Sequence changes in a minibinder against a bacterial histidine phosphatase family protein

The target was a bacterial protein of the histidine phosphatase family, or possibly one domain of it. The site centred on a helical stretch of largely hydrophobic side chains, bordered by lysine and arginine residues.

Target sequence: MEHLHPTMIPSLARVPRHVPCVLLTRHSIREQPKNRFAGYDIPLTEEGVELAREWGRNLDRPISALFSSPVGRCIKTAEAMAQGAGVELPILTHGSLVEPGSYVKDLPVAGPYFMKLGPLAFARKHLRNEVRGVLSPKEGALQLIEHMKGGLQQPGSFSVHVTHDTILASFIYFLRSESEIEEPHWPWMMEGAFLWFDCDILHWLWRGETGSLHLDQLA

Starting binder, 69 residues: MSEFERFVSRIARELDPAKVDDRVALRIIRRMKRQLEANGTMAPEDARSLLEGLDAALESIHPAKQFIF

Folding the sequences together gives this model.
């Protein structure tokens, strides 16, 4: 899988198997948007579907739940991953996985800044707490964590959450305390973070690097 | 304060969801778009960003659409 981020498969062996675990991932390869930014109707390419299926096939842990942004390409990514993993599960849509959702609260206010800056510069400015119309990175991360933790029912469960690059970037780079992100930081399509919960400790694995925080720090 | 920032502040005041329902919001957004299209003093890139942001807001009010990247 030359289009899958090279750290994704090696990460599988590093995630503990006896605690609740989440994969929070960007959707797979999509067609080129007609506008400057992707709309809700831009589908995955055939290569994107096969990449998601192949990634699902490589997961070494049974999927217990599938969550997605309500956007069609995210749902299709989750469906393809389920096919590859050999599971038949419903795809449960959730509003925290699309904007407005975990971060954007006042779209008419935040939208112009996003259009002016583009995704990378917007996320950088957001990580610095400099964007109007959004929750802070900390507040948005808490909302997203609450959704993901609430979807884990049992020890050893593994849920997949398919979302968009802006949500994933804002989330993971807040956890990493990294505001000065550049183009190489931007999530690849089909790239994700592994998260796991051990009591009140959230652990994360991103691009081969781990970290943790106590969930009380987000209150 | 730049013309861009002043316009965003106007959006924040006039499109406050606590004060404005979707039908009124649609009317306000359409009026603002016409004003931006007729504006000759704002930098073209800024006007475009405001128009695109207002388009995203319009789409979010329709039941089948959400703000997406």
């Amino acid at each position: 899988m030359e289009h899958l981020h090279p750290t994704m498969i090696p990460s599988l062996a590093r995630v503990p198997r006896h605690v609740p675990c989440v994969l929070l991932t960007r959707h797979s390869i999509r067609e080129q948007p007609k506008n400057r930014f992707a709309g809700y109707d831009i589908p995955l390419t055939e290569e994107g579907v096969e990449l998601a299926r192949e990634w699902g096939r490589n997961l070494d842990r049974p999927i217990s739940a599938l969550f997605s942004s309500p956007v069609g390409r995210c749902i299709k990514t989750a469906e393809a991953m389920a096919q590859g993993a050999g599971v038949e599960l419903p795809i449960l849509t959730h509003g925290s996985l699309v904007e407005p959702g975990s971060y954007v609260k006042d779209l008419p206010v935040a939208g112009p800044y996003f259009m002016k800056l583009g995704p990378l510069a917007f996320a950088r400015k957001h990580l610095r707490n400099e964007v109007r119309g959004v929750l802070s990175p900390k507040e948005g991360a808490l909302q997203l964590i609450e959704h993901m933790k609430g979807g884990l029912q049992q020890p050893g469960s593994f849920s997949v959450h398919v979302t968009h690059d802006t949500i994933l970037a804002s989330f993971i780079y807040f956890l990493r305390s990294e505001s000065e992100i550049e183009e190489p930081h931007w999530p690849w399509m089909m790239e994700g973070a592994f998260l796991w919960f051990d009591c009140d400790i959230l652990h994360w694995l991103w691009r081969g690097e781990t970290g943790s925080l106590h969930l009380d720090q987000l209150a | 304060m730049s013309e861009f920032e002043r316009f965003v502040s106007r959006i924040a005041r006039e499109l406050d969801p606590a004060k404005v329902d979707d039908r009124v919001a649609l009317r306000i957004i359409r009026r603002m778009k016409r004003q931006l299209e007729a504006n000759g003093t704002m930098a073209p890139e800024d006007a475009r960003s405001l128009l695109e942001g207002l388009d995203a807001a319009l789409e979010s009010i329709h039941p089948a659409k959400q703000f997406i990247f």

All structures and outcomes were computed, and nothing was measured in a laboratory. At the start, binder helix 1 laid F4, V8 and I11 along target P108, P112 and Y113, while helix 3 formed salt bridges from D46 to target K116 and from E52 to target R36. Each design was made from, and compared with, the best so far, called the reference.

1. S9N + E52V + F69R ranked far worse than the starting binder. Binder S9 had hydrogen-bonded to target R132, E52 had paired with target R36 and lain against M115, and F69 had no stable partner. Valine cannot form a salt bridge, a plausible cost, but the complex could not be modelled reliably and the cause remained uncertain.

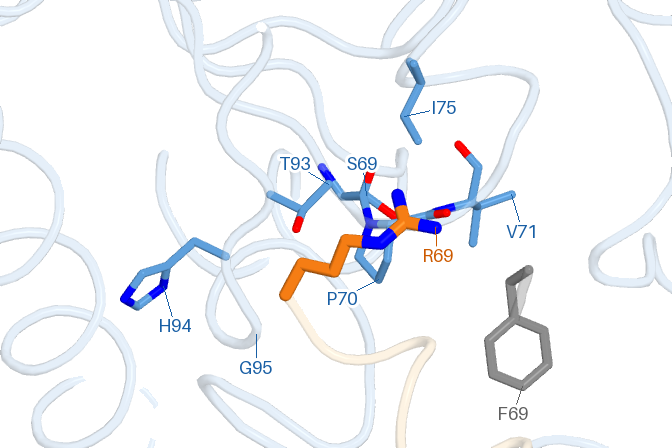
F69R overlaid on the earlier pose, with the old side chain gray, the new one orange and target residues, including P70, V71 and H94, blue. Each close-up shows one of several predicted models, with close polar atoms joined by dashes; the text follows the consensus of the predictions, so the two can differ.

2. With R48E + S49N + I61E, predicted binding was greatly reduced. Binder R48 had sat near the like-charged target R36, S49 had touched target M115 and K116 and hydrogen-bonded to the latter's backbone, and I61 had no lasting contact. No dependable arrangement emerged. Any benefit of reversing the charge at 48 was presumably outweighed by the other changes.

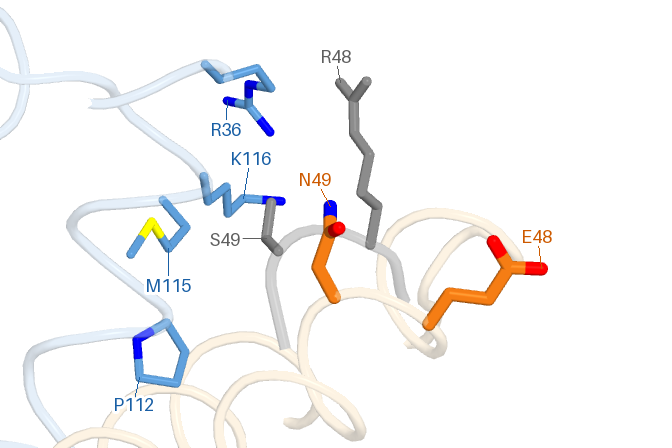
S49N and R48E overlaid on the earlier pose, near target R36, M115 and K116.

3. P63G + Q66R + I68V improved predicted binding and became the reference. None of these positions in the binder's C-terminal tail had engaged the target consistently. Now R66 rested on target Y40, while V68 made a backbone hydrogen bond with target G39 and nestled against Y40, V71 and H164. Replacing rigid proline with glycine may have let the tail reach these loops, although no change was tested alone.

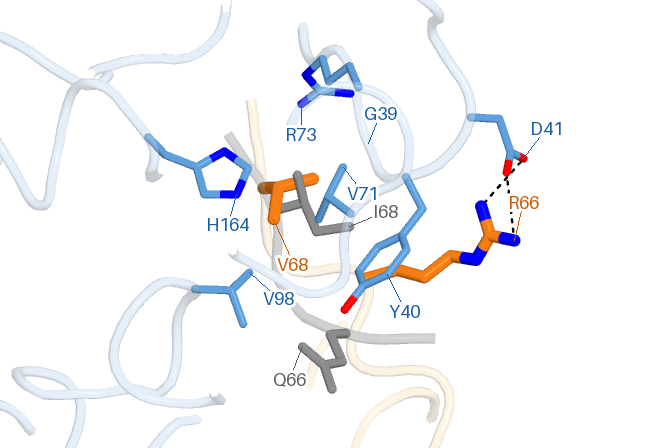
I68V and Q66R with target G39, Y40, V71 and H164.

4. Predicted affinity decreased sharply with F4V + E5D + E52A + S60G. Binder F4 had covered target P112, Y113 and K116, E5 had hydrogen-bonded to Y113, and S60 had only grazed target L107. The new binder could not be placed with confidence. Losing both the aromatic ring and the salt bridge from E52 to target R36 was a likely explanation.

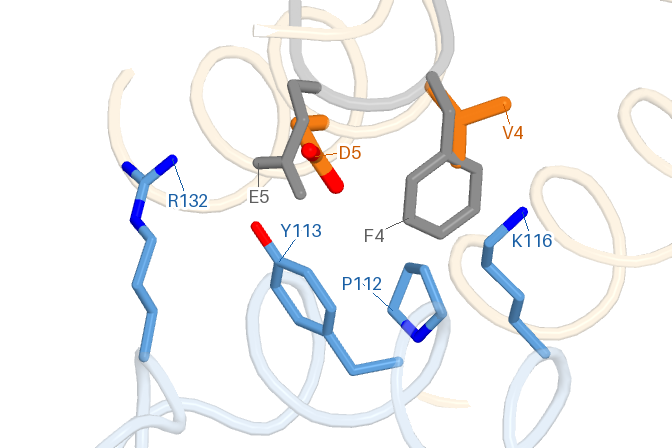
F4V and E5D overlaid on the earlier pose, near target P112, Y113 and K116.

5. V8G + D46E + V68I ranked far worse, leaving no trustworthy model of the complex. Glycine removed the side chain that had met target Y113 and may have loosened helix 1. Glutamate kept the charge of binder D46, but its length may have suited target K116 less well. Neither effect could be separated from that of enlarging binder V68 beside target Y40 and H164.

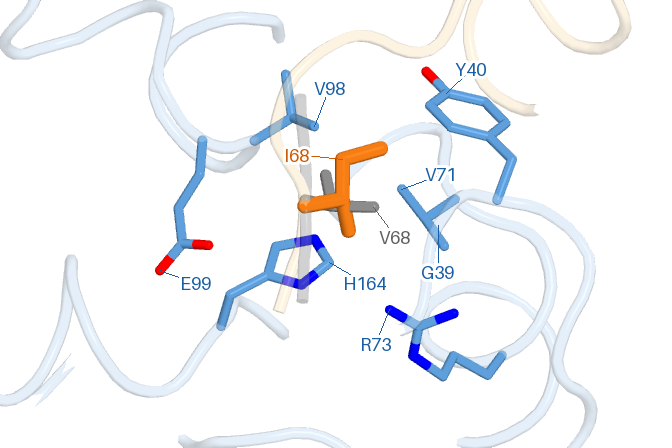
V68I among target G39, Y40, V71 and H164.

6. F4H + R48Q + R66K strongly reduced predicted binding. Binder R48 had leaned on target R36, and R66 on target Y40, but the contacts of their replacements could not be established. Histidine is more polar than phenylalanine and may have been a poor match for the surface of target P112 and Y113.

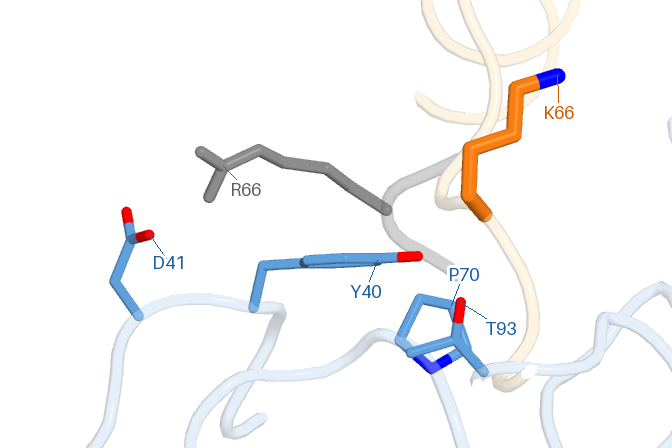
R66K overlaid on the earlier pose, near target Y40, D41 and P70.

7. For V8L + S49Q + G53A, predicted affinity fell steeply. All three changes added bulk facing the target: binder V8 had met Y113, S49 had met M115 and K116, and G53 had skimmed G111, P112 and M115. Crowding between the helices was a reasonable inference, though there was no reliable structure to confirm it.

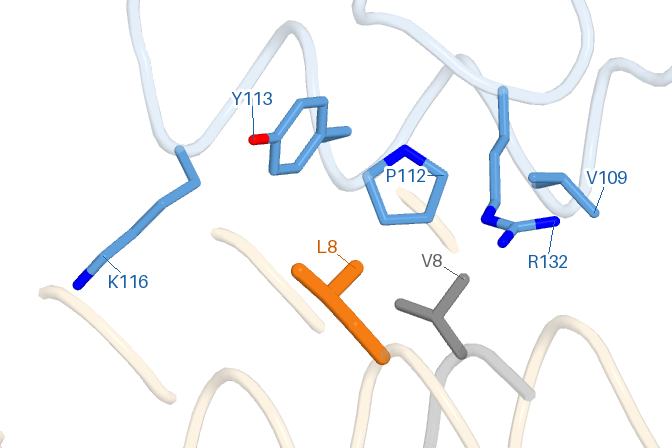
V8L beside target V109, P112 and Y113.

8. S49M + E52Q + K65I + F67R ranked far below the reference, and its placement was uncertain. Binder K65 had only brushed target Y40, but F67 had settled on target L107, F114 and M115, a hydrophobic patch probably ill suited to arginine. The design also neutralised the partner of target R36 and enlarged binder position 49, so several causes were possible.

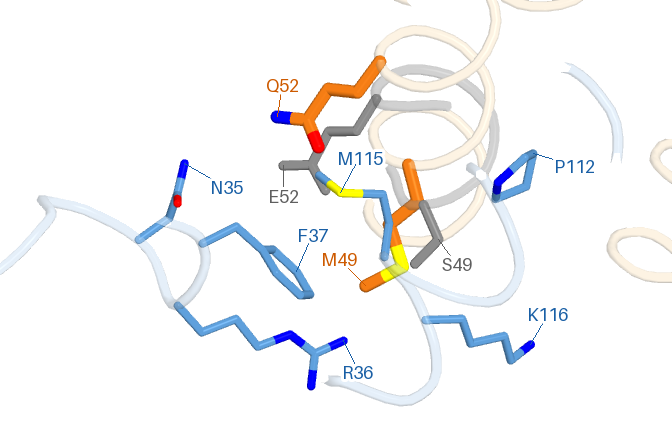
S49M and E52Q with target R36, M115 and K116.

9. Predicted binding was much reduced by E52P + K65H + R66S + F69N. Binder F69 had contacted target F37, F114, P119 and T166, with a backbone hydrogen bond to R73, while K65 and R66 lay by target Y40. No clear binding mode remained. Asparagine probably could not replace the ring's hydrophobic contacts, and proline both removed a salt bridge and risked distorting helix 3.

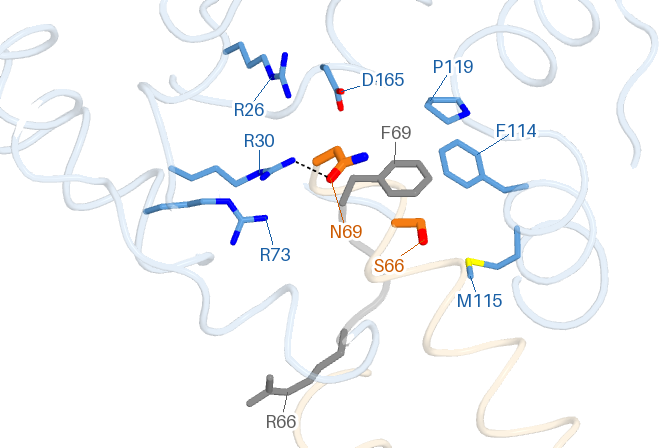
F69N and R66S with target R73, F114 and P119.

10. F4Q + E52D + R66Q + F69Y caused a large decrease in predicted affinity, and the new contacts could not be trusted. Aspartate kept the charge at binder position 52 but may have fallen short of target R36. Alternatively, the cost may have come from losing the ring over target Y113, altering the contact with Y40, or bringing a hydroxyl towards F37 and F114.

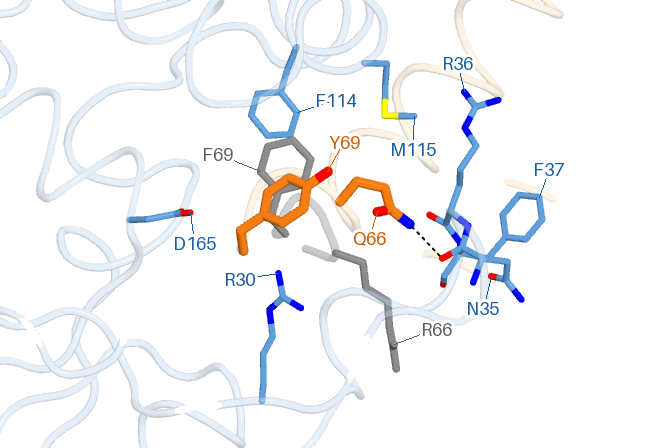
F69Y and R66Q with target R36, F37 and F114.

11. E5D + L26A + Q35E + S49A ranked better and replaced design 3 as the reference. Binder D5 kept the hydrogen bond to target Y113. A49 stayed against target M115 and K116 without serine's hydrogen bond, suggesting that small size mattered more than the hydroxyl. Binder V8 gained contact with target V109, and R48 stopped pressing on target R36. Positions 26 and 35 in helix 2 had no regular target partner, and the gain could not be assigned to one change.

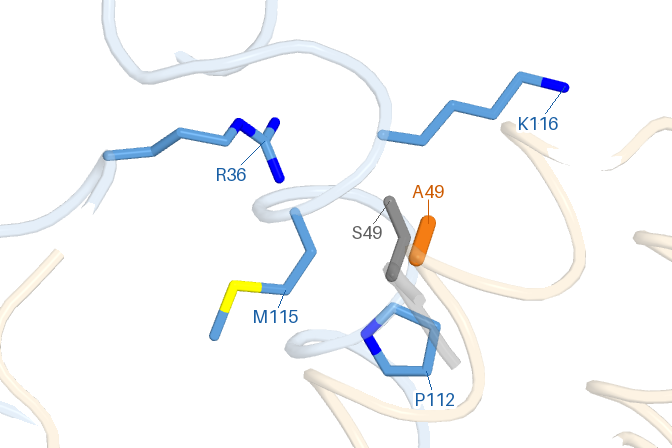
S49A beside target P112, M115 and K116.

12. V8I + S9T + E59S left predicted binding essentially unchanged and was not carried forward. Binder I8 remained on target Y113 while exchanging V109 for P112, T9 preserved the hydrogen bond to target R132, and position 59 stayed unengaged. Similar side chains apparently did similar work in this part of helix 1.

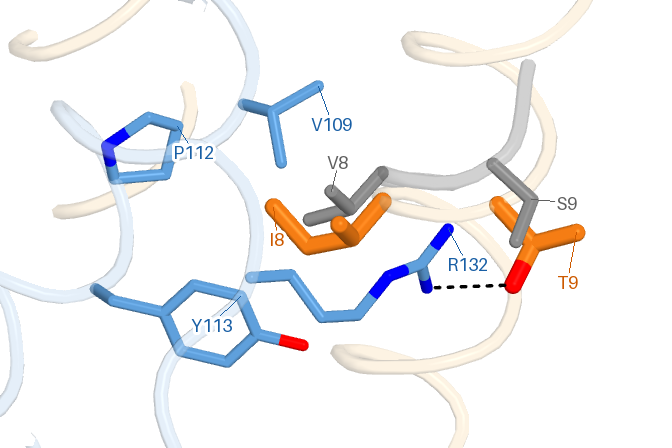
V8I and S9T with target V109, P112, Y113 and R132.

13. A56V increased predicted affinity and became the reference. Binder A56 had scarcely reached target L107 and M115, whereas valine packed against L107. As the only change, it accounted for the improvement, probably because its two additional methyl groups filled a gap beside the hydrophobic leucine.

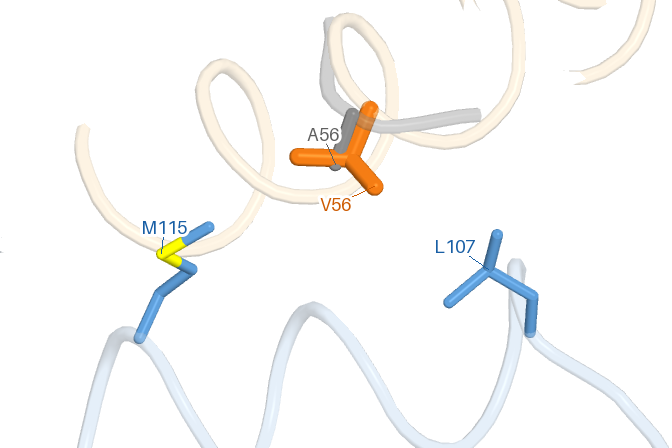
A56V beside target L107 and M115.

14. D5E + R66Y + V68I ranked about level with the reference, which was retained. Binder E5 kept the hydrogen bond to target Y113 and added packing there. Y66 traded a backbone hydrogen bond with target Y40 for contact with P70 and V98, and I68 touched target V71 instead of G39. Binder V8, F67 and F69 lost target V109, F37 and L107, respectively, so gains and losses may have cancelled.

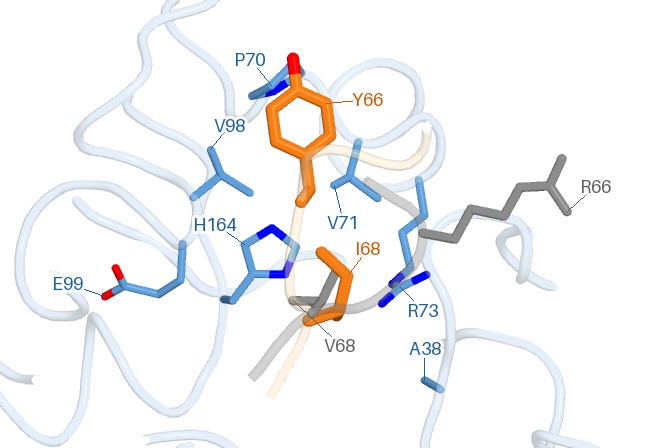
V68I and R66Y with target P70, V71, V98 and H164.

15. With A49Y + K65L + F69Y, predicted binding was reduced and the reference stood. Binder Y49 added contact with target R36, and L65 still lay on target Y40. Y69 kept target F114 but left V104, L107 and F122 for F37 and P119. Binder F67 shifted from target F37 to L107, and V68 gained target V71. Bulk at 49 or a poorer hydrophobic fit at 69 could have explained the decline.

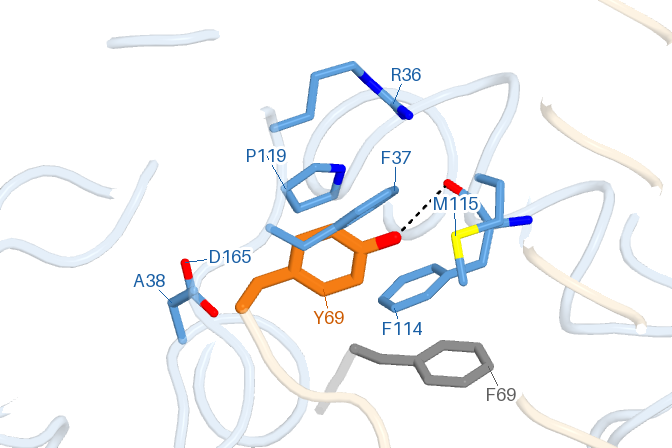
F69Y near target F37, F114 and P119, with the old binder overlaid on the new pose.

Design 13 was the best overall, ranking far better than the start, with a confidently predicted interface. It carried E5D + L26A + Q35E + S49A + A56V + P63G + Q66R + I68V.

Final binder: MSEFDRFVSRIARELDPAKVDDRVAARIIRRMKRELEANGTMAPEDARALLEGLDVALESIHGAKRFVF

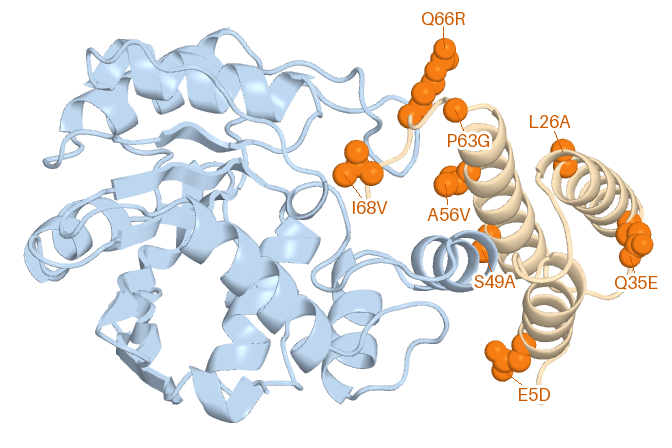
The final complex, with the target pale blue, the binder pale orange and side chains that differ from the start as orange spheres.

The predictions favored a binder that covered the target from L107 to K116 with hydrophobic side chains: phenylalanine at 4, valine or isoleucine at 8 and valine at 56, supported by I11, L50 and A57. Around these, they favored an acid at 5 for target Y113, a small hydroxyl at 9 for target R132, and D46 and E52 opposite target K116 and R36. The preferred tail followed a glycine at 63, set F67 and F69 around target F114, and placed a branched hydrophobic residue at 68 against target Y40 and H164.

Designs ranked worse whenever they replaced binder F4, E52, F67 or F69, or put anything larger than serine at 49. Those changes always came with others, so they were grounds for caution rather than established individual effects.